# Designing a minibinder for a bacterial DUF4143 domain-containing protein

Target sequence: MVYLHLRALCDGMTPKAGLHYWRTVAGREVDFVIEHGRRLLAFEVKHAANPTAFDIRNLLEFLDAYPETVRGVVVHGGNQIKWLHSKVVAVPWWWLDAS

Starting binder: MPPDDEPPTDEDNRRAAELVAAYRKKREKMSPAQRRANAERLLELLFTPNFGRRYFRFVGRIVQ

Predicted complex (target, then binder):
Amino acid sequence: MVYLHLRALCDGMTPKAGLHYWRTVAGREVDFVIEHGRRLLAFEVKHAANPTAFDIRNLLEFLDAYPETVRGVVVHGGNQIKWLHSKVVAVPWWWLDAS
Amino acid sequence: MPPDDEPPTDEDNRRAAELVAAYRKKREKMSPAQRRANAERLLELLFTPNFGRRYFRFVGRIVQ
Repeated sequence: MVYLHLRALCDGMTPKAGLHYWRTVAGREVDFVIEHGRRLLAFEVKHAANPTAFDIRNLLEFLDAYPETVRGVVVHGGNQIKWLHSKVVAVPWWWLDAS
Repeated sequence: MPPDDEPPTDEDNRRAAELVAAYRKKREKMSPAQRRANAERLLELLFTPNFGRRYFRFVGRIVQ
């Protein structure tokens, strides 16, 4: 479960990073946001193994709406690190596994 | 190593694939504390400029 892995990692940072579910009344645009200092990371979780540039529209919209967002991150079920955009990287879920 | 505002080349992507495979293999032999510390560092790197260069340097030293 990606949320619990991210929570454990955020609690281990100095200072601790904030971890937030991201939901809007109009609909969900990204799954999670991590806040550390005055910077944000936006996360989307995909269970498929091969995310593509087609999968990142919501992350790009978030990056445009919130300029303090340094990077969008797709967490996926495959084994590759893959840049999908200059500010968006796809990483395997086990890369962030704190256990 | 691409800067933050440029996508990686085909060689960068091939190198990244080799590096992540090596890291996964090394990670299997790490203690839980080592895995947690490395995951924390990787999350910190996502916040930094030039993530690609920093990732290659950090993981490269681990798998060397």

All structures here are predicted, and every binding outcome is computed from them rather than measured.

## Helix 2 and its surroundings

In binder helix 1, Arg27 rests on target Trp94 and hydrogen-bonds to the target's Asp97 backbone; in helix 2, Leu42 lies against target Trp95. Is R27K+L42S a predicted improvement or regression over the parent, the best design so far?

Result: A regression. Lys27 bonds to both target residues' backbones and Ser42 still meets Trp95, but small, polar serine probably covers the ring poorly.

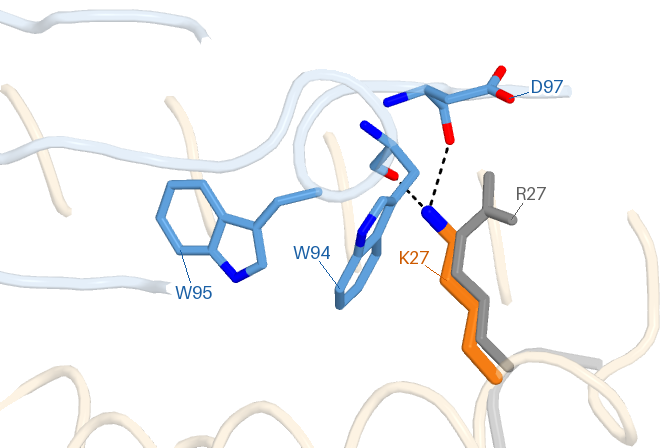
R27K beside target Trp94, Trp95 and Asp97, with the old side chain gray, the new one orange and target residues blue. These views use one predicted model apiece and draw its polar contacts as dashes; the text follows the consensus of the predictions, so the two can differ.

Binder Arg36 leans on target Ala98. If only gains in predicted binding count, does R36N+L42Y, which also replaces the leucine on target Trp95, qualify?

Result: It doesn't; predicted binding falls. Both new residues keep their partners, so the contacts leave the loss unexplained.

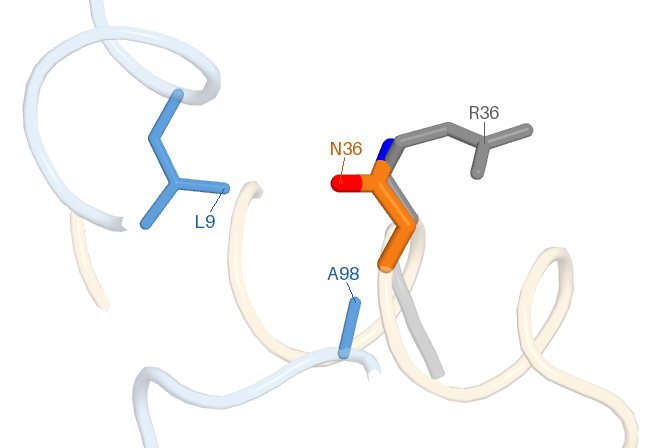
R36N with target Leu9 and Ala98.

Binder Leu43 nestles among target Leu9, Met13 and Ile34. Is L43D predicted to bind more tightly or more loosely?

Result: Far more loosely, with no reliable bound arrangement. Burying a charge among these greasy side chains is probably very costly.

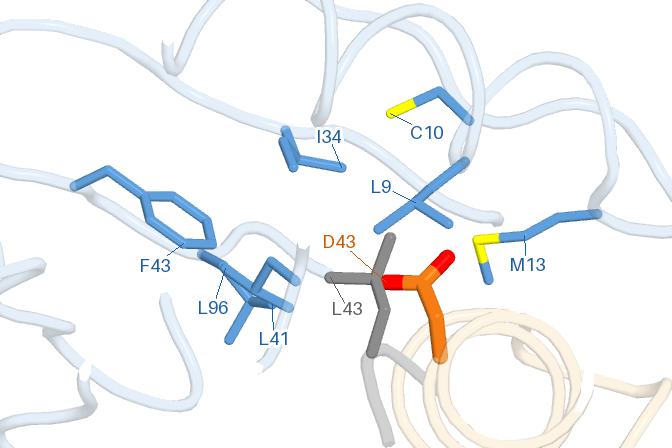
L43D laid onto the parent's pose, amid target residues including Leu9, Met13 and Ile34.

Asp4, in the binder's opening loop, forms a salt bridge with target Arg71, while binder Arg35 grazes target Asp97 and Ser99. Does D4N+R35E improve or worsen predicted binding?

Result: It worsens it. Neutral Asn4 gives up the bridge, and Glu35 brings negative charge toward the target's acidic tail. Either could be responsible.

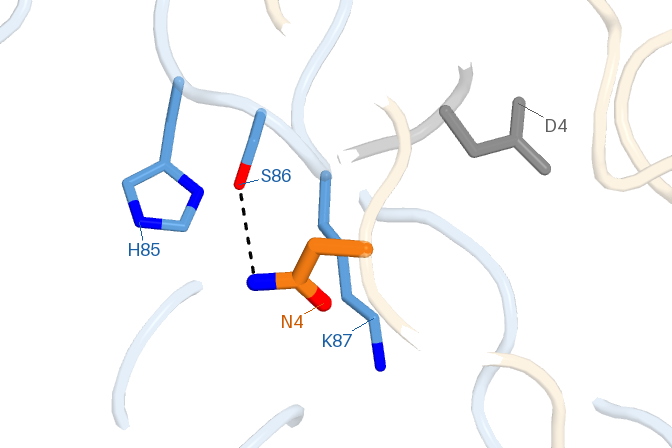
D4N near target His85, Ser86 and Lys87, with the old binder laid onto the new pose.

R35Y+L43I alters that same peripheral arginine and the leucine among target Leu9, Met13 and Ile34. Does it qualify as a predicted gain?

Result: No; modelled binding drops. Tyr35 adds a hydrogen bond to the target's Ser99 backbone, but Ile43 trades target Leu9 and Ile34 for Leu96. Side-chain shape may matter here as well as hydrophobicity.

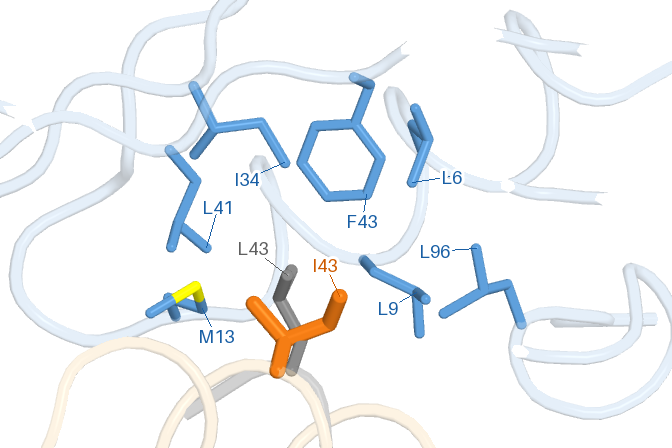
L43I with target residues including Leu9, Met13, Ile34 and Leu96.

Binder Leu45 only brushes target Arg71, whereas Leu42 sits on target Trp95. Should L42A+L45K be a tighter or looser binder?

Result: Much looser, by prediction. Ala42 still reaches Trp95, and Lys45 finds no lasting partner. Shrinking one leucine and charging the other may thin the helix's hydrophobic face.

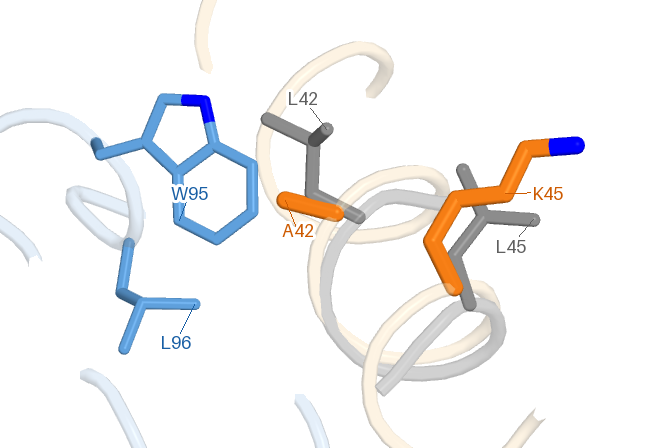
L42A+L45K with target Trp95 and Leu96.

## The loops and helix edges

Binder Pro8 lies on target Trp83, and Ala17 in helix 1 has no stable partner. Is P8A+A17Y a step forward or back in predicted binding?

Result: Neither; it performs on par. Ala8 keeps the Trp83 contact and Tyr17 reaches target Gln80, apparently to little net effect.

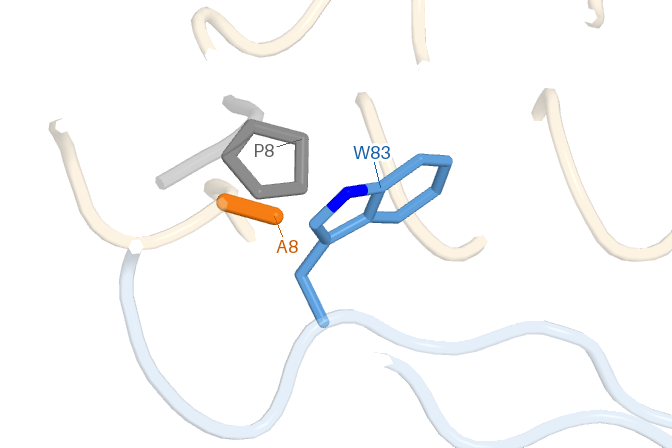
P8A against target Trp83.

Binder Ala39 touches target Leu9 and Leu96, and Thr48, just past helix 2, bonds through its backbone to target Arg71. Does A39L+T48K make the cut as a predicted gain?

Result: It doesn't; modelled binding is flat. Both residues keep their partners, while binder Leu43 and Phe47 lose target Met13, perhaps offsetting any benefit of the larger side chain at 39.

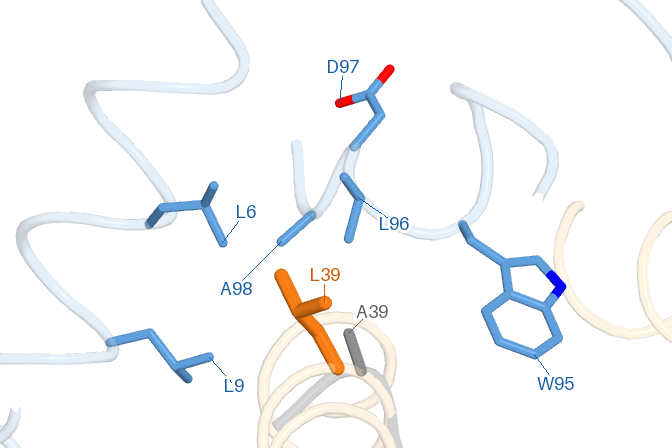
A39L with target residues including Leu9 and Leu96.

## Where helix 2 meets the target's strands

Binder Pro3 makes no steady contact. Binder Leu46 presses on target Leu41, Val73 and Trp95, and its backbone bonds to target Arg71. Is P3D+L46M expected to bind more tightly or more loosely?

Result: More tightly, so it becomes the parent. Met46 keeps Leu41, Val73 and the backbone bond, exchanging Trp95 for target Val91, while Asp3 skims target Ser86. Binder Asn13 also engages target Lys82 and Trp83. Flexible methionine may fit the strands better, though neither change is tested alone.

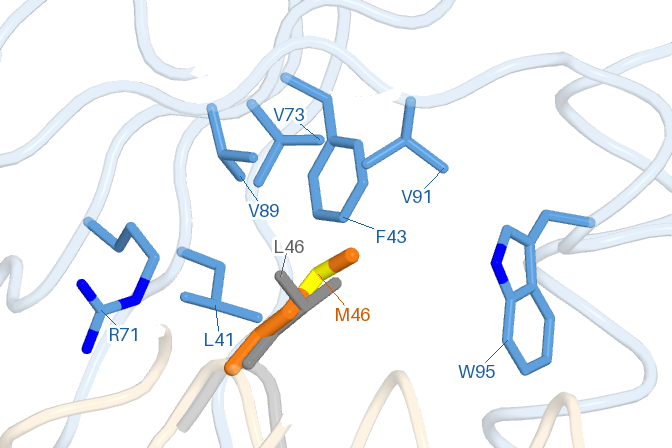
L46M among target residues including Leu41, Val73, Val91 and Trp95.

Binder Phe47 fills a site lined by target Met13, Ile34, His36, Arg39, Leu40 and Leu41; binder Leu42 still covers target Trp95. Is L42F+F47Y a predicted advance or setback?

Result: A setback. Tyr47 hydrogen-bonds to the Ile34 backbone but loses its packing with Met13 and Ile34, and Phe42 stays on Trp95. The hydroxyl may fit poorly, or the ring at 42 may be too bulky.

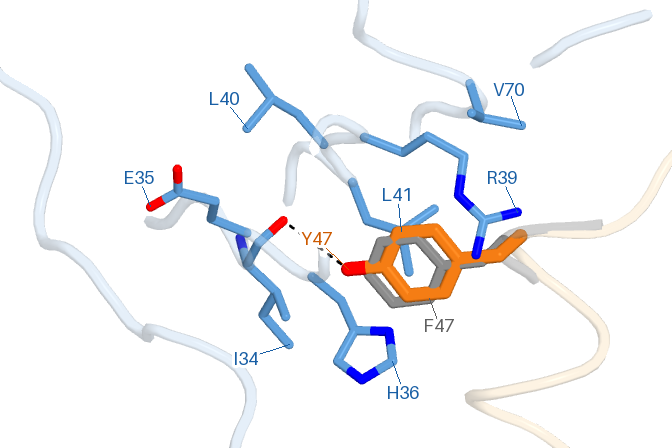
F47Y with target residues including Ile34, His36, Arg39 and Leu41.

L43A+F47Y combines that tyrosine with a shortening of the leucine that contacts target Leu9, Met13 and Ile34. Does it count as a predicted gain?

Result: No; computed binding falls steeply. Ala43 hardly reaches Leu9, Tyr47 misses Ile34, and the binder shifts, losing Asp4's salt bridge. An underfilled pocket at 43 is a likely contributor.

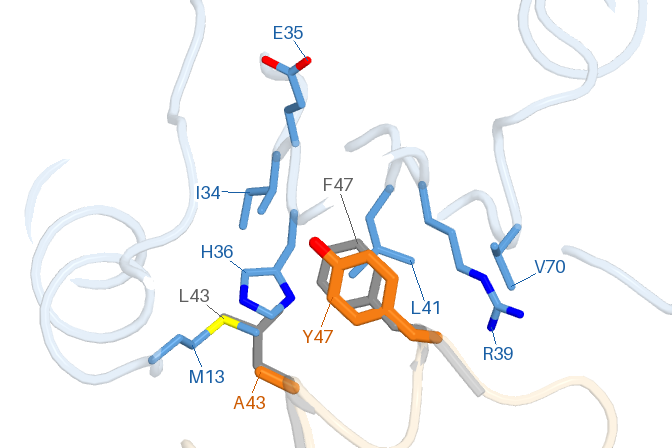
L43A+F47Y with target residues including Met13, Ile34, His36 and Leu41.

## Around the target's tryptophans

Binder Arg24 hydrogen-bonds to target Asn79 and lies along target Trp94. Phe51, in binder helix 3, contacts target Arg71, Trp83 and Val89. Is R24E+F51N tighter or looser in the model?

Result: Looser. Glu24 retains only Trp94, Asn51 merely hydrogen-bonds to Arg71, and binder Asp4 loses its salt bridge. A small amide probably cannot replace the ring's packing.

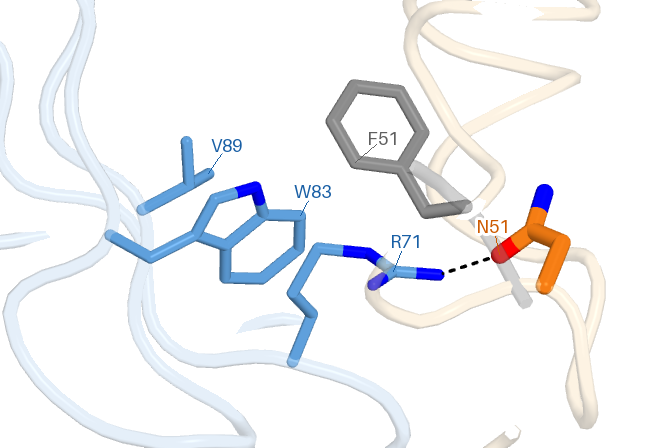
F51N with target Arg71, Trp83 and Val89.

Binder Glu6 just reaches target Ser86, and Arg36 started out against target Ala98. Does E6Y+R36N raise or lower predicted binding?

Result: Neither. Tyr6 spreads across target Trp83 through Ser86, but binder Asn13 loses its partners, so the effects may cancel. Asn36 keeps Ala98, and its apparent tolerance here hints that L42Y caused the earlier R36N+L42Y loss.

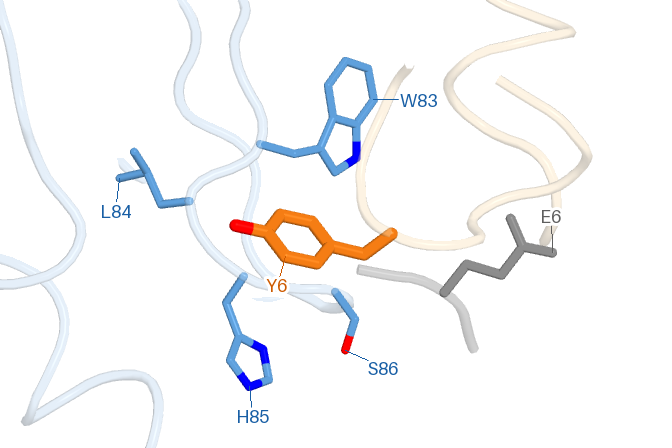
E6Y along target Trp83, Leu84, His85 and Ser86.

Binder Val20 touches target Ile81 and Trp94, one helical turn from Arg24 and its bond to target Asn79. Does V20L+R24Y qualify as a predicted gain?

Result: It doesn't; modelled binding holds level. Leu20 adds target Gln80 and Pro92, while Tyr24 keeps Trp94 without the Asn79 bond. That bond seems dispensable, or extra packing compensates.

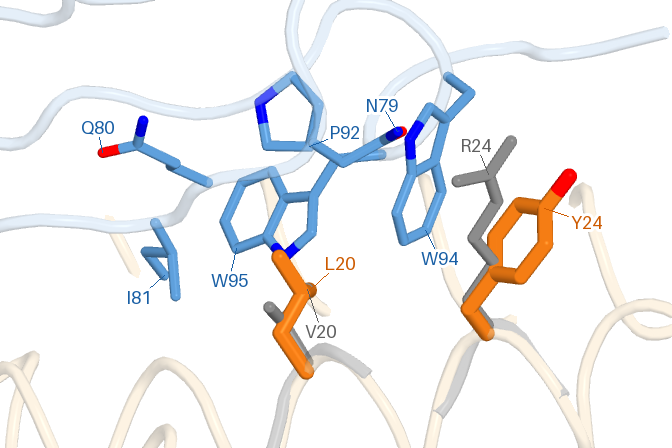
V20L+R24Y with target residues including Asn79, Ile81, Pro92 and Trp94.

Binder Tyr23 rests on target Trp94 and Trp95, and Phe51 on target Arg71, Trp83 and Val89. Does Y23E+F51E tighten or loosen predicted binding?

Result: It loosens it greatly, and no dependable complex emerges. Replacing two rings with charges probably strips away hydrophobic cover from the tryptophans.

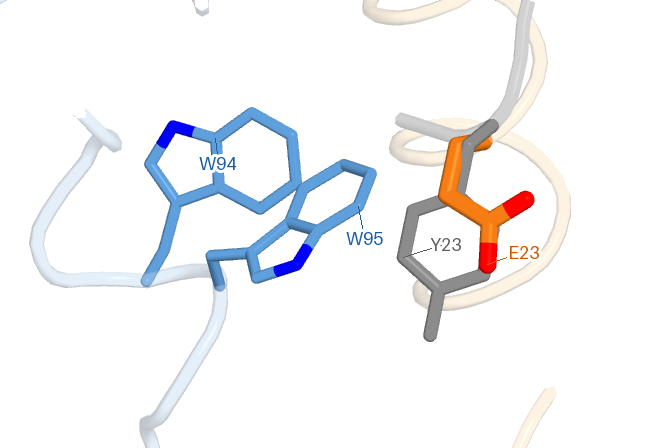
Y23E with target Trp94 and Trp95.

L42I+F51M keeps two binder side chains hydrophobic: the one on target Trp95 and the one on target Arg71, Trp83 and Val89. Is it a predicted improvement or regression?

Result: A large regression. Ile42 keeps Trp95, but Met51 scarcely meets Arg71, and binder Asp4's salt bridge disappears. Position 51 may need a flat ring, although every variant altering Leu42 also fares worse.

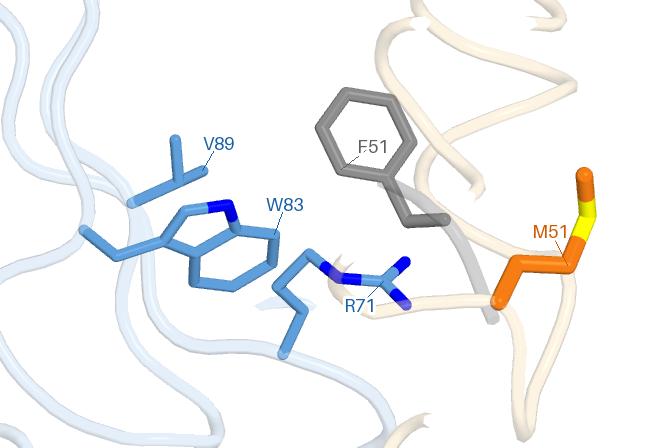
F51M with target Arg71, Trp83 and Val89.

Tyr55, in binder helix 3, sits against target Ile81 and Trp95. Does Y55F, which removes only its hydroxyl, earn a place as a predicted gain?

Result: It does; modelled binding rises, and this is the new parent. Phe55 keeps both partners and adds target Trp83. The purely nonpolar ring probably settles better into this hydrophobic cluster.

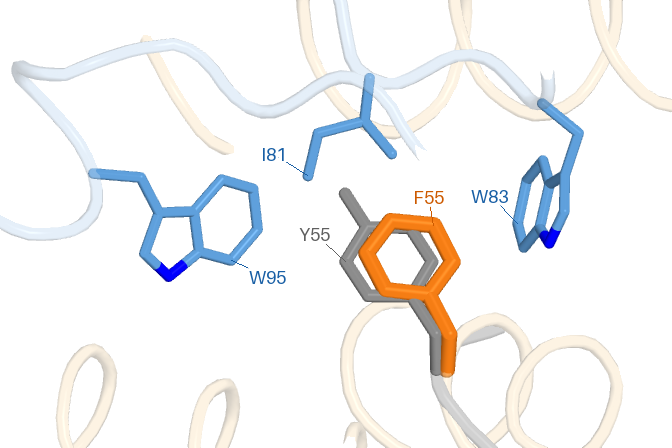
Y55F among target Ile81, Trp83 and Trp95.

Asn38, in binder helix 2, makes only glancing contact with target Trp95. Is N38R predicted to be tighter or looser?

Result: Neither; predicted affinity matches the parent's. Residue 38 now forms a backbone hydrogen bond with Trp95, but the longer side chain apparently adds little.

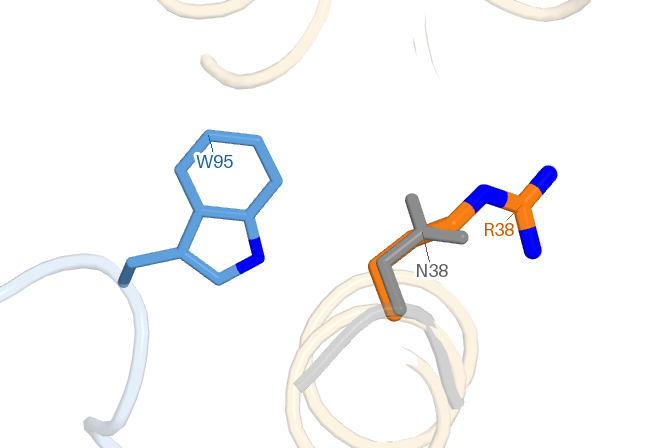
N38R beside target Trp95.

Binder Thr48 bonds through its backbone to target Arg71, and Gly52 in helix 3 barely reaches target Trp83. Does T48D+G52R move predicted binding forward or back?

Result: Forward, and both changes are kept. Asp48 preserves the backbone bond, and Arg52 lies against Trp83. Arginine suits aromatic faces and favors helices more than glycine does, though aspartate near the target's arginines could also help.

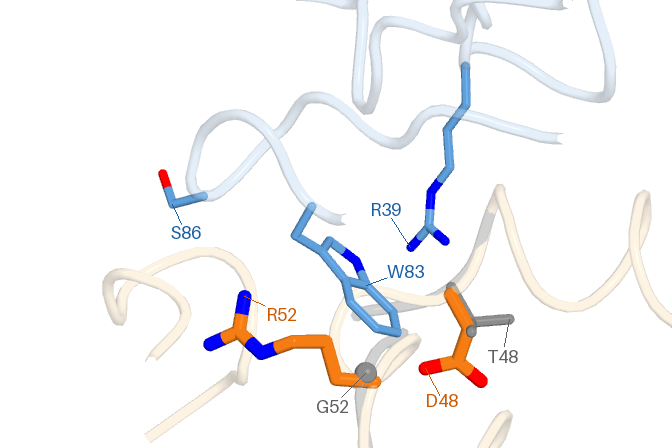
T48D+G52R with target Arg39, Trp83 and Ser86.

## What the target wants

The best design carries P3D+L46M+Y55F+T48D+G52R. It has a confidently modelled interface and is predicted to bind far better than the start.

Final binder: MPDDDEPPTDEDNRRAAELVAAYRKKREKMSPAQRRANAERLLELMFDPNFRRRFFRFVGRIVQ

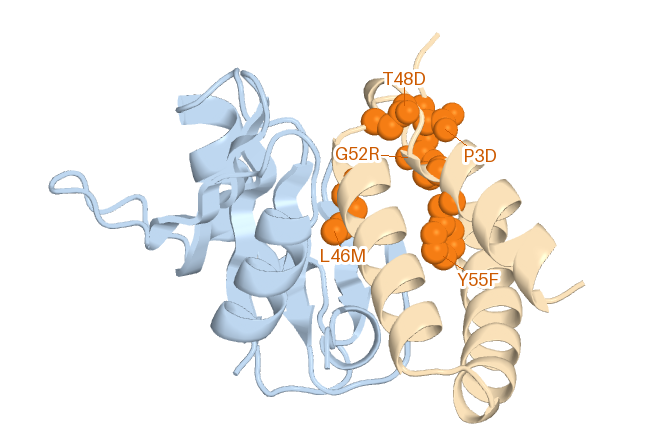
The final complex, with the target pale blue, the binder pale orange and side chains that differ from the start as orange spheres.

The predictions favor a hydrophobic face on binder helix 2: Leu42 on target Trp95, Leu43 among target Leu9, Met13 and Ile34, Met46 on target Leu41 and Val73, and Phe47 by target Ile34 and His36. They also favor binder rings on the target's tryptophans, with Tyr23 at Trp94 and Trp95, Phe51 at Trp83, and Phe55 between Ile81, Trp83 and Trp95. At the rim, the best design has Arg52 on target Trp83, while Asp4 and the backbones of Met46 and Asp48 hold target Arg71.

The predictions argue against charging or shrinking the binder's core side chains, and even conservative swaps at 42, 43, 47 and 51 appear only in weaker variants. Most of that evidence comes from paired changes; only the harm of L43D, the benefit of Y55F and the neutrality of N38R are isolated. Extra contacts at the edges do not by themselves ensure better predicted binding.